Side-chain swaps in a nanobody against a Tardiphaga DUF6894 protein

The target was a DUF6894 domain-containing protein from Tardiphaga, possibly one domain of it: MPRFHFPIVDGTKLDDLIGVELRNEEQAKKQAELIAHQLALIQASKDARNVVVIDEDGDEVHKVPF

The starting nanobody, numbered sequentially rather than by an antibody scheme: QVKLEESGGGLVQAGRSLRLSCAASEHLLSLLSMGWFRQAPGKERESVAVILIRQGYTSYADSVKGRFTISRDNAKKTLYLQMNSLKPEDTAVYYCAARHPGGPEYDSWGQGTQVTVSS

Structure prediction before any mutation:
């Protein structure tokens, strides 16, 4: 299964160096959406931050603001 | 499913501090996120603080920002909540919870620890 990484980016970057194996890119997008939704529920953000999806080739394939 | 056990609750005067611990049965790096939740009598359970385990990103409810700090120790498999400047409105049962990658919700919960803040 491909490995995806979910860094948090807002001008600085908190890396997800280990990542997680997920079935495909669609499941990675859903994971990013779940993370973003969870974080949005707990706080009101003054500045947009993003959960970013990085595929196993190192390419950014999705971004979810929160 | 990870087993979670909270400790450190008790009765404390307003303005004082308390530190909660949550021991996990597996390495934290296998988890997506962990969090502290609380439920006061007659109220719905609410999120207090969340940490994304791999990224180290933390997030807090507005009512506790600047007073509470979530942290973890991967070597000890333990999640912490440092609660400073406690108020009577912080009185609640505090729960530790964890979420694994790929799941839509928190799948593991502790039994809770009571925190009572007196005036």
């Amino acid at each position: 299964m491909p490995r995806f990484h979910f860094p948090i980016v807002d001008g600085t970057k908190l890396d997800d160096l280990i990542g997680v194996e997920l079935r495909n890119e669609e499941q990675a997008k859903k994971q990013a959406e779940l993370i973003a939704h969870q974080l949005a529920l707990i706080q009101a953000s003054k500045d947009a931050r993003n959960v970013v999806v990085i595929d196993e080739d190192g390419d950014e394939v999705h971004k979810v603001p929160f | 499913q990870v087993k979670l056990e909270e400790s450190g609750g008790g009765l404390v005067q307003a303005g004082r501090s308390l530190r909660l611990s949550c021991a996990a049965s597996e390495h934290l790096l296998s988890l997506l996120s962990m969090g502290w939740f609380r439920q006061a009598p007659g109220k719905e359970r609410e999120s207090v603080a969340v940490i994304l385990i791999r990224q180290g990103y933390t997030s807090y409810a507005d009512s506790v920002k600047g007073r509470f700090t979530i942290s973890r120790d991967n070597a000890k498999k333990t999640l912490y909540l440092q609660m400073n400047s406690l108020k009577p409105e912080d009185t609640a049962v505090y729960y530790c919870a964890a979420r694994h990658p790929g799941g839509p919700e928190y799948d593991s919960w502790g039994q809770g620890t009571q925190v009572t803040v007196s005036s």

All structures and binding effects described here were computed, and however plausible they may seem, none was measured.

Assessed R54L with Q55T, both in the binder's CDR2; the variant was predicted to badly underperform the starting design. Arg54 had formed a salt bridge with target Asp16 and lain along Ile18, Gly19 and Val20. Gln55 had hydrogen-bonded to the backbone of target Phe6 and touched Ile8 and Asp16. The variant could not be placed reliably on the target. Leucine has no charge and threonine has less reach, so either could have loosened the hold on the target's loops. The starting design remained the current lead.

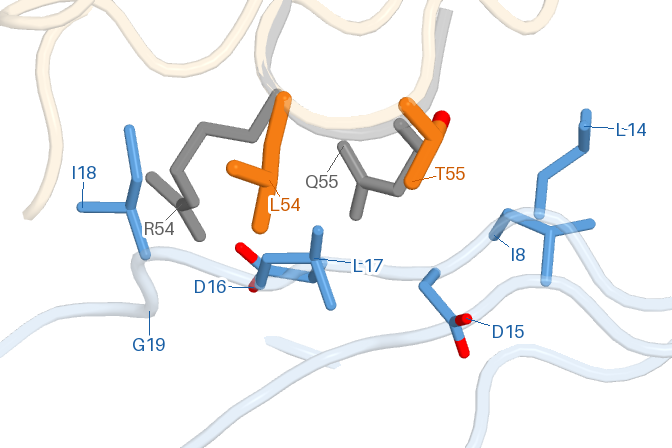
R54L and Q55T overlaid on the earlier pose near target Ile8, Asp16 and Ile18, with old side chains gray, new ones orange and target residues blue. Only one of the repeated predictions is pictured each time, with dashes for its possible hydrogen bonds; the text follows the consensus of the predictions, so the two can differ.

With S33R in CDR1, the binder likely ranked far below the current lead. Ser33 had made a hydrogen bond to Gln38 on the target's helix, and no dependable binding arrangement emerged with arginine. Since this swap came alone, the loss belonged to it. A long, charged side chain probably could not be accommodated where a small one had sat close to the helix, and Ser33 stayed.

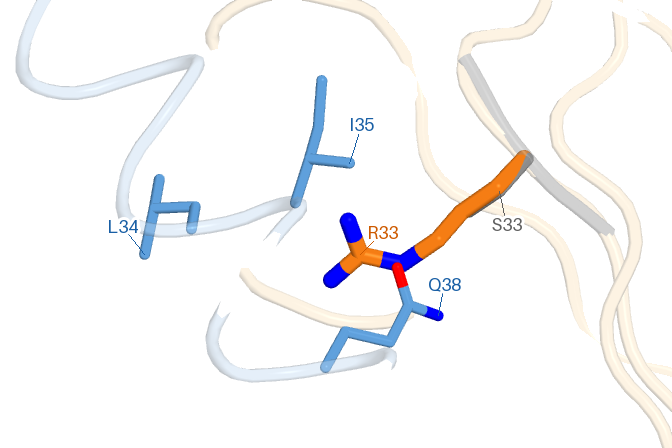
S33R overlaid on the earlier pose, beside target Leu34, Ile35 and Gln38.

The binder bearing S59L in CDR2 and H100G in CDR3 was predicted to stick to the target better than the current lead. Ser59 had hydrogen-bonded to target Gln43, whereas Leu59 rested against Leu39, Ile42 and Gln43, a largely nonpolar patch that plausibly suited it. Position 100 made no steady contact before or after. Binder Tyr57 lost its hydrogen bond to Gln43 but reached Asp10, the backbone of binder Tyr60 bonded to Gln43, and binder Arg99 met Leu34. The leucine offered the more visible explanation, though neither swap was tested alone. Both were carried forward.

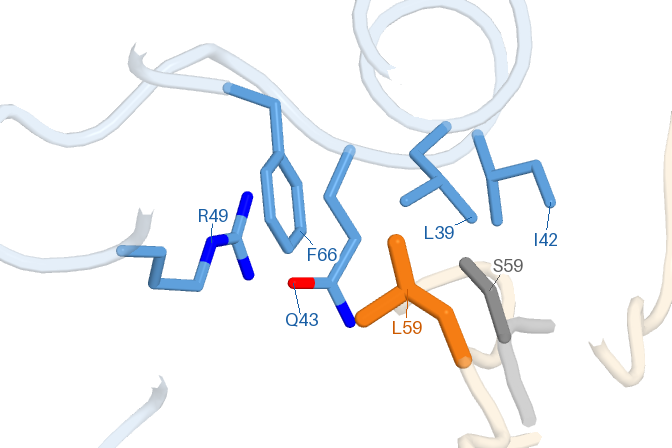
S59L with target Leu39, Ile42 and Gln43.

Modeling suggested that, upon R99I in CDR3, the binder gained affinity for the target. Arg99 had leaned on target Leu34 and Gln38. Ile99 kept only Gln38, and the backbone of binder Pro101 lost a hydrogen bond to Gln31, so the contacts did not explain the gain. One possibility was that a compact nonpolar side chain cost less to bury against the helix than a flexible, charged one. This variant became the current lead.

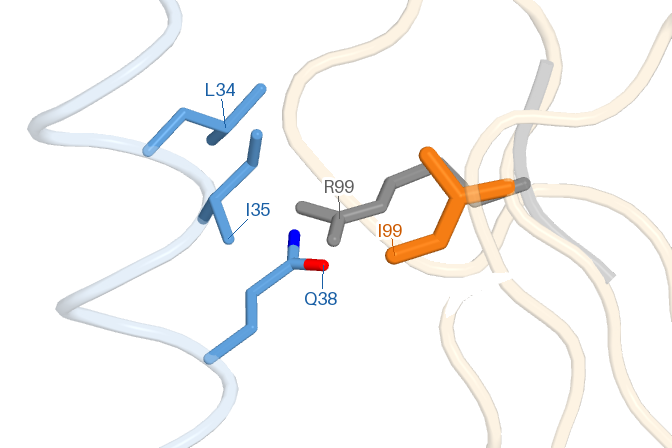
R99I with target Leu34, Ile35 and Gln38.

The predicted affinity of the V50Q and L59M variant, set against the current lead, came out far behind. In the binder's CDR2, Val50 and Leu59 had both touched target Ile42, with Leu59 also covering Leu39 and Gln43. The variant's position on the target was uncertain. Glutamine put a polar amide at a greasy contact, and methionine exchanged leucine's branched shape for a more flexible chain. Either might have spoiled the fit, and neither was kept.

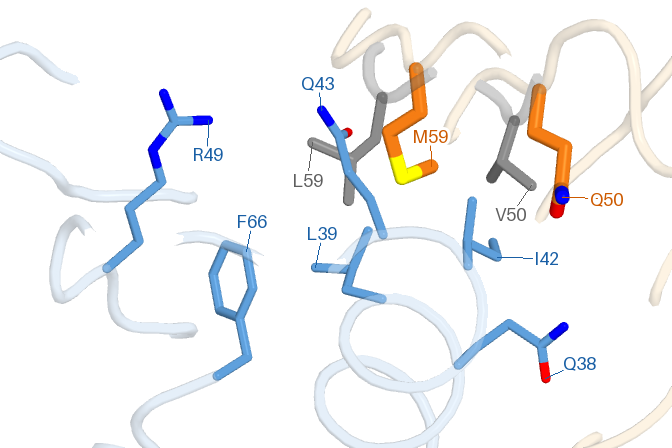
V50Q and L59M with target Leu39, Ile42 and Gln43.

Assessed Y57I with L59D in CDR2; in the prediction, the binder fell well short of the current lead. The ring of Tyr57 had spanned target Ile8, Leu14, Leu39 and Phe66, and the residue had also touched and hydrogen-bonded to Asp10. No trustworthy complex was obtained for the variant. Isoleucine probably could not cover the same surface, while aspartate brought a charge to the patch around Leu39 and Ile42 that Leu59 had occupied. Both swaps were dropped.

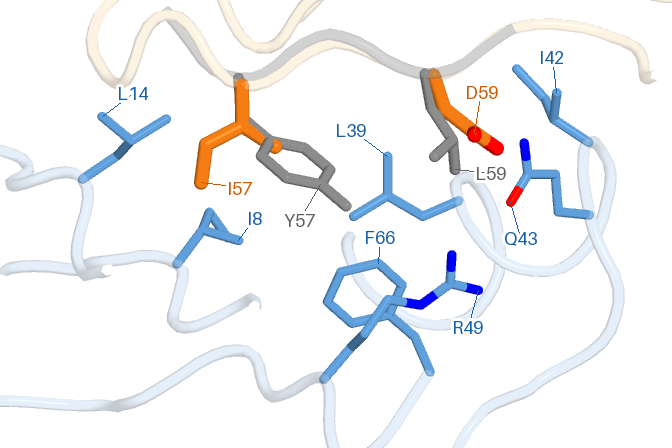
Y57I and L59D overlaid on the earlier pose, near target Ile8, Leu14, Leu39, Ile42 and Phe66.

With Y57F in CDR2 and I99R in CDR3, the binder was expected to rank below the current lead. Phe57 preserved the contacts with target Ile8, Leu14, Leu39 and Phe66 but, lacking the hydroxyl, lost Asp10. Arg99 touched Gln38 as isoleucine had, and binder Pro101 regained its backbone bond to Gln31. Because I99R undid an earlier improvement, it could have accounted for the decline by itself, leaving the value of the tyrosine hydroxyl unsettled. The current lead was unchanged.

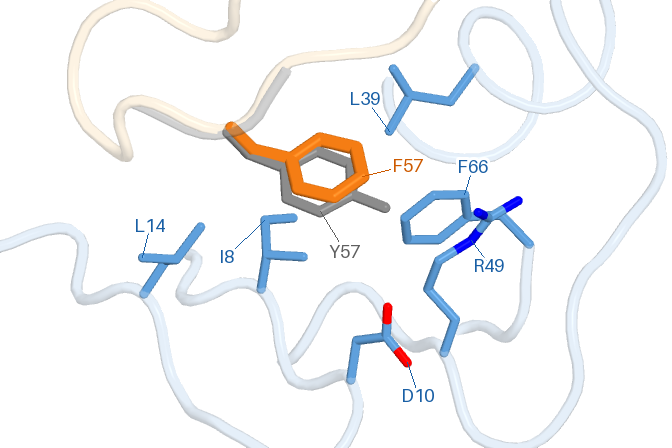
Y57F with target Ile8, Asp10, Leu14, Leu39 and Phe66.

The binder bearing V50A and Q55L, both in CDR2, was modeled as sticking to the target much worse than the current lead. It found no convincing placement. Alanine may have been too short to maintain Val50's contact with target Ile42. Leucine could in principle still touch Ile8, but its side chain could not replace Gln55's hydrogen bond to the Phe6 backbone. The two effects could not be separated, and the pair was discarded.

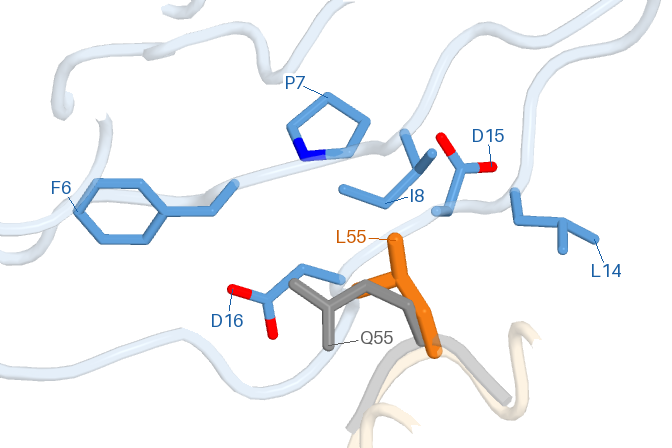
Q55L overlaid on the earlier pose, near target Phe6, Ile8 and Asp16.

Modeling suggested that L32M in CDR1, together with G103S in CDR3, raised the binder's affinity. Leu32 had touched only target Ile35, while the longer Met32 also reached Phe6, Val20 and Gln31, bridging helix and loops. Gly103 had just grazed Leu34; now the backbones of Ser103 and neighboring Gly102 hydrogen-bonded to Gln31. Binder Ile99 gained Leu34 and Pro101 gained Val20, although Leu29 left Ile18, Leu52 left Leu39, and Tyr57 lost its bond to Asp10. Fuller nonpolar burial and a reseated CDR3 were both plausible contributors. The pair entered the current lead.

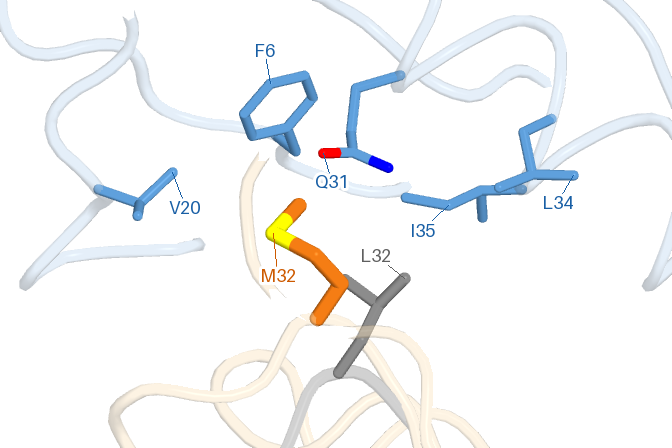
L32M with target Phe6, Val20, Gln31 and Ile35.

The computed affinity of the variant with L59Y in CDR2 and E105M in CDR3 trailed the current lead by a wide margin. Leu59 had fitted against target Leu39, Ile42 and Gln43, whereas Glu105 had only skimmed Leu34. How the variant would sit on the target remained unresolved. A rigid tyrosine ring might have crowded the end of the helix, though removing the charge at position 105 could also have mattered. Neither swap was retained.

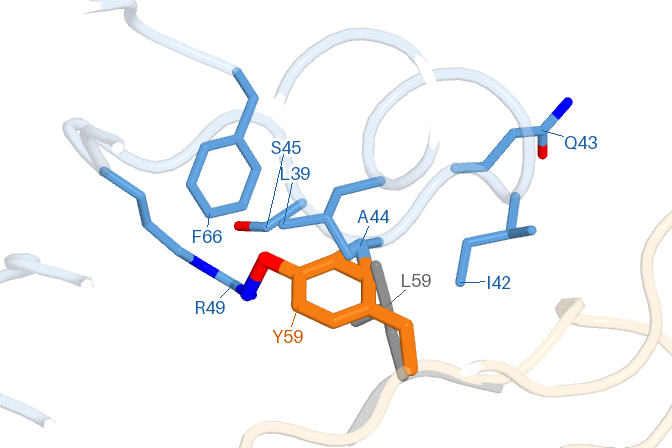
L59Y with target Leu39, Ile42 and Gln43.

Assessed L52K in CDR2 with I99W in CDR3; the binder was predicted to perform far worse than the current lead. Leu52 had lain between target Ile8 and Ile35, and Ile99 against Leu34. The variant yielded no reliable bound structure. Lysine would have placed a charge between hydrophobic side chains, and tryptophan would have demanded much more room beside the helix. Either was a reasonable suspect, and both were set aside.

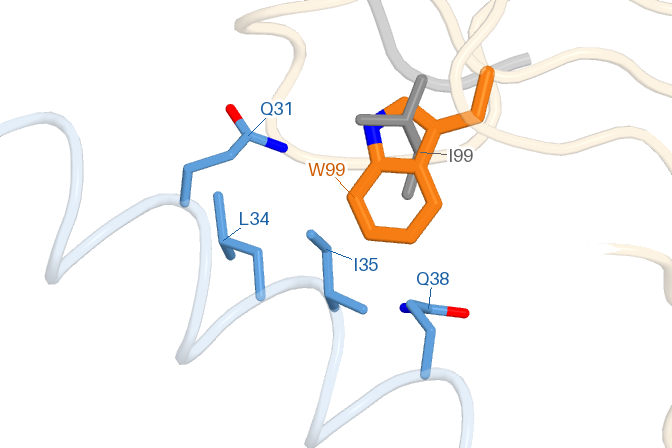
I99W with target Gln31, Leu34, Ile35 and Gln38.

With R54I in CDR2 and S103T in CDR3, the binder likely ranked far beneath the current lead, and its docking was uncertain. Isoleucine could not reproduce Arg54's salt bridge to target Asp16, whatever nonpolar contact it might offer Ile18. Ser103 had bonded to Gln31 through its backbone, which threonine could also do unless its branching disturbed the loop. The lost charge seemed the likelier cause, but this pair did not establish it. The current lead stood.

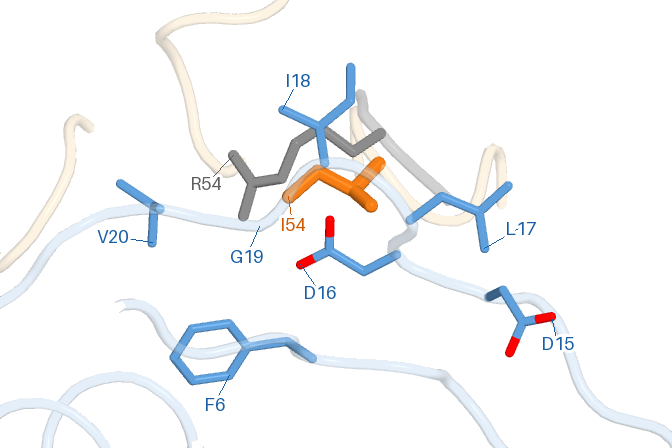
R54I overlaid on the earlier pose, near target Asp16, Ile18 and Gly19.

The binder bearing R54S alone was predicted to hold the target far less well than the current lead. Ser54 still touched target Asp16 and Ile18, and it hydrogen-bonded to Asp16 and the backbones of Leu17 and Ile18. Binder Tyr57 even recovered Asp10 and Leu39, while Ile99 lost Leu34. The salt bridge and the Gly19 contact, however, were gone. The new hydrogen bonds apparently could not make up for arginine's charge and reach, which fitted the losses with leucine and isoleucine here. Arg54 stayed.

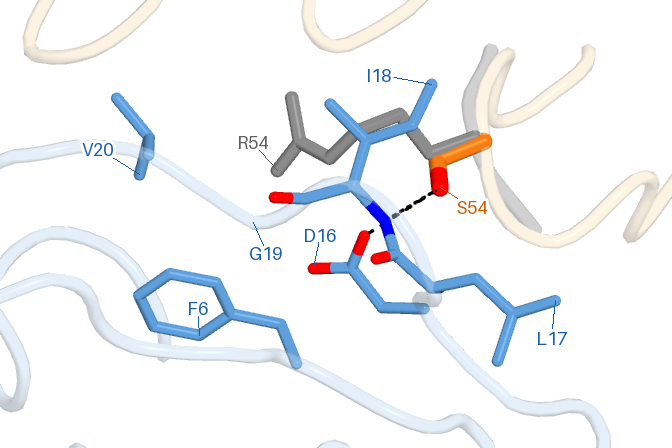
R54S with target Asp16, Leu17, Ile18 and Gly19.

Modeling suggested that, upon R54S with Q55N in CDR2, the binder lost much of its affinity relative to the current lead. This time no clear binding position was found. Asparagine kept the amide of Gln55 on a shorter chain, perhaps too short to reach the backbone of target Phe6. Since R54S had already caused a large drop alone, the result said little about asparagine itself. Both swaps were rejected.

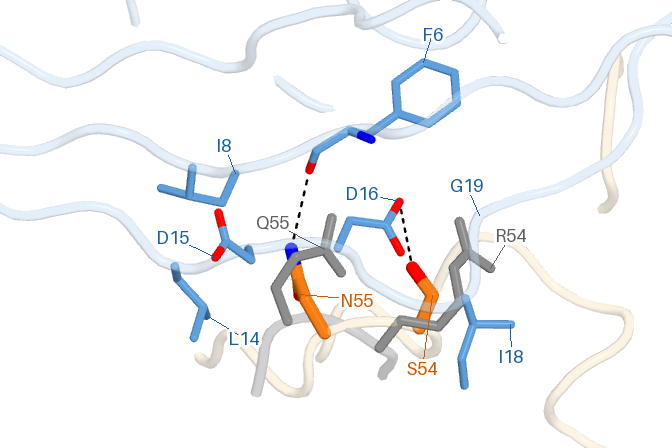
R54S and Q55N with target Phe6, Ile8, Asp16 and Ile18.

Set against the current lead, the variant with Y57K in CDR2 and G100T in CDR3 came out far behind in predicted affinity. Tyr57 had been lying against target Ile8, Leu14 and Phe66, and Gly100 had brushed Gln31. The variant could not be positioned with any certainty. Lysine replaced a broad ring with a thin, charged chain on a hydrophobic surface, and threonine may have restricted a loop shape that glycine allowed. Neither went forward.

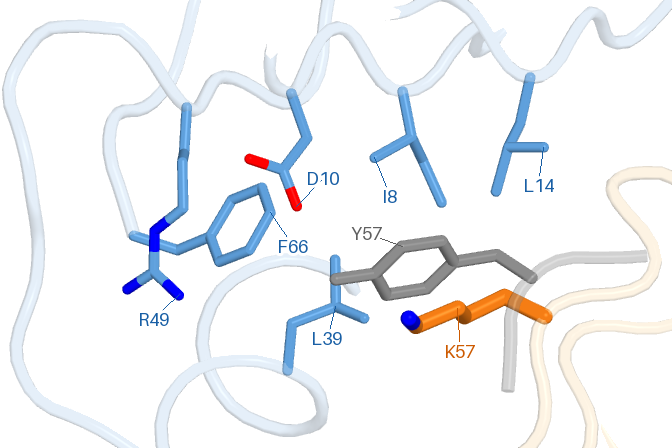
Y57K with target Ile8, Leu14 and Phe66.

Assessed Y57H in CDR2 with I99Y in CDR3; the binder was computed to underperform the current lead substantially. The smaller, more polar His57 kept target Ile8 and Leu14 but lost Phe66. Tyr99 gave up isoleucine's contact with Leu34 and only glanced off Gln31, Ile35 and Gln38. Binder Met32 lost Val20, although Leu29 regained Ile18 and Leu52 regained Leu39. Both swapped positions seemed to fit less snugly, so neither could take sole blame, and the current lead was kept.

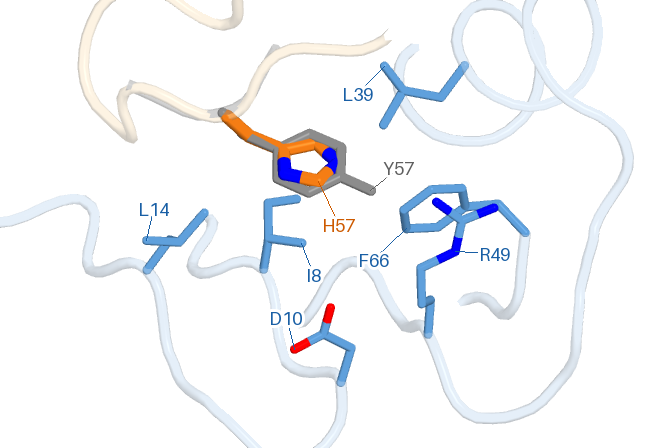
Y57H with target Ile8, Leu14 and Phe66.

With S33T in CDR1 and L52V in CDR2, the binder likely ranked above the current lead. Ser33 no longer had a steady contact by this stage, and Thr33 lightly touched target Ile35. Val52 kept Ile35 and traded leucine's contact with Ile8 for Leu39. Nearby, binder Gln55 reached Leu14, and Tyr57 again touched and hydrogen-bonded to Asp10. The smaller valine may have let CDR2 settle more closely, although threonine's share was not isolated. Both swaps were carried forward.

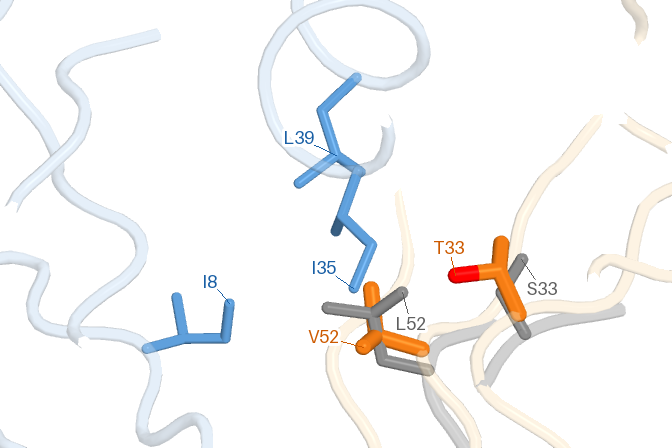
S33T and L52V with target Ile8, Ile35 and Leu39.

That variant was the best overall. It carried L32M, S33T, L52V, S59L, R99I, H100G and G103S, had a confidently modeled interface, and was predicted to bind far better than the starting design.

Its sequence was: QVKLEESGGGLVQAGRSLRLSCAASEHLLSLMTMGWFRQAPGKERESVAVIVIRQGYTLYADSVKGRFTISRDNAKKTLYLQMNSLKPEDTAVYYCAAIGPGSPEYDSWGQGTQVTVSS

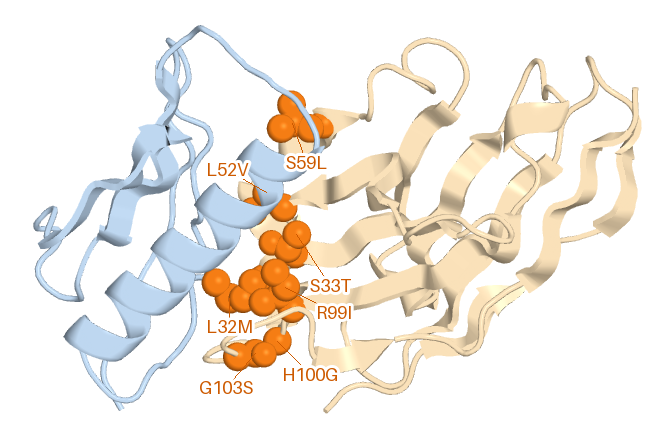
The final complex, with the target pale blue, the binder pale orange and side chains that differ from the start shown as orange spheres.

The predictions favored a binder that covered the target's helix with moderately sized nonpolar side chains. These were Met32 between Ile35 and the loop residues Phe6 and Val20, Val52 on Ile35 and Leu39, Val50 on Ile42, Leu59 on Leu39 and Gln43, and Ile99 on Leu34. Binder Ser47 and Tyr106 added contacts with Ile42 and Gln38, while the CDR3 backbone at positions 102 and 103 bonded to Gln31. On the target's loops, the predictions favored a long, positive Arg54 against Asp16, a Gln55 amide reaching the Phe6 backbone, and a large aromatic Tyr57 across Ile8, Leu14, Leu39 and Phe66.

The clearest things to avoid, each shown by a lone swap, were giving up Arg54 and putting arginine in place of a small residue at position 33 or of isoleucine at 99. Paired swaps argued less firmly against charges at 52, 57 and 59, large rings at 59 and 99, a polar or smaller residue at 50, and replacing Gln55.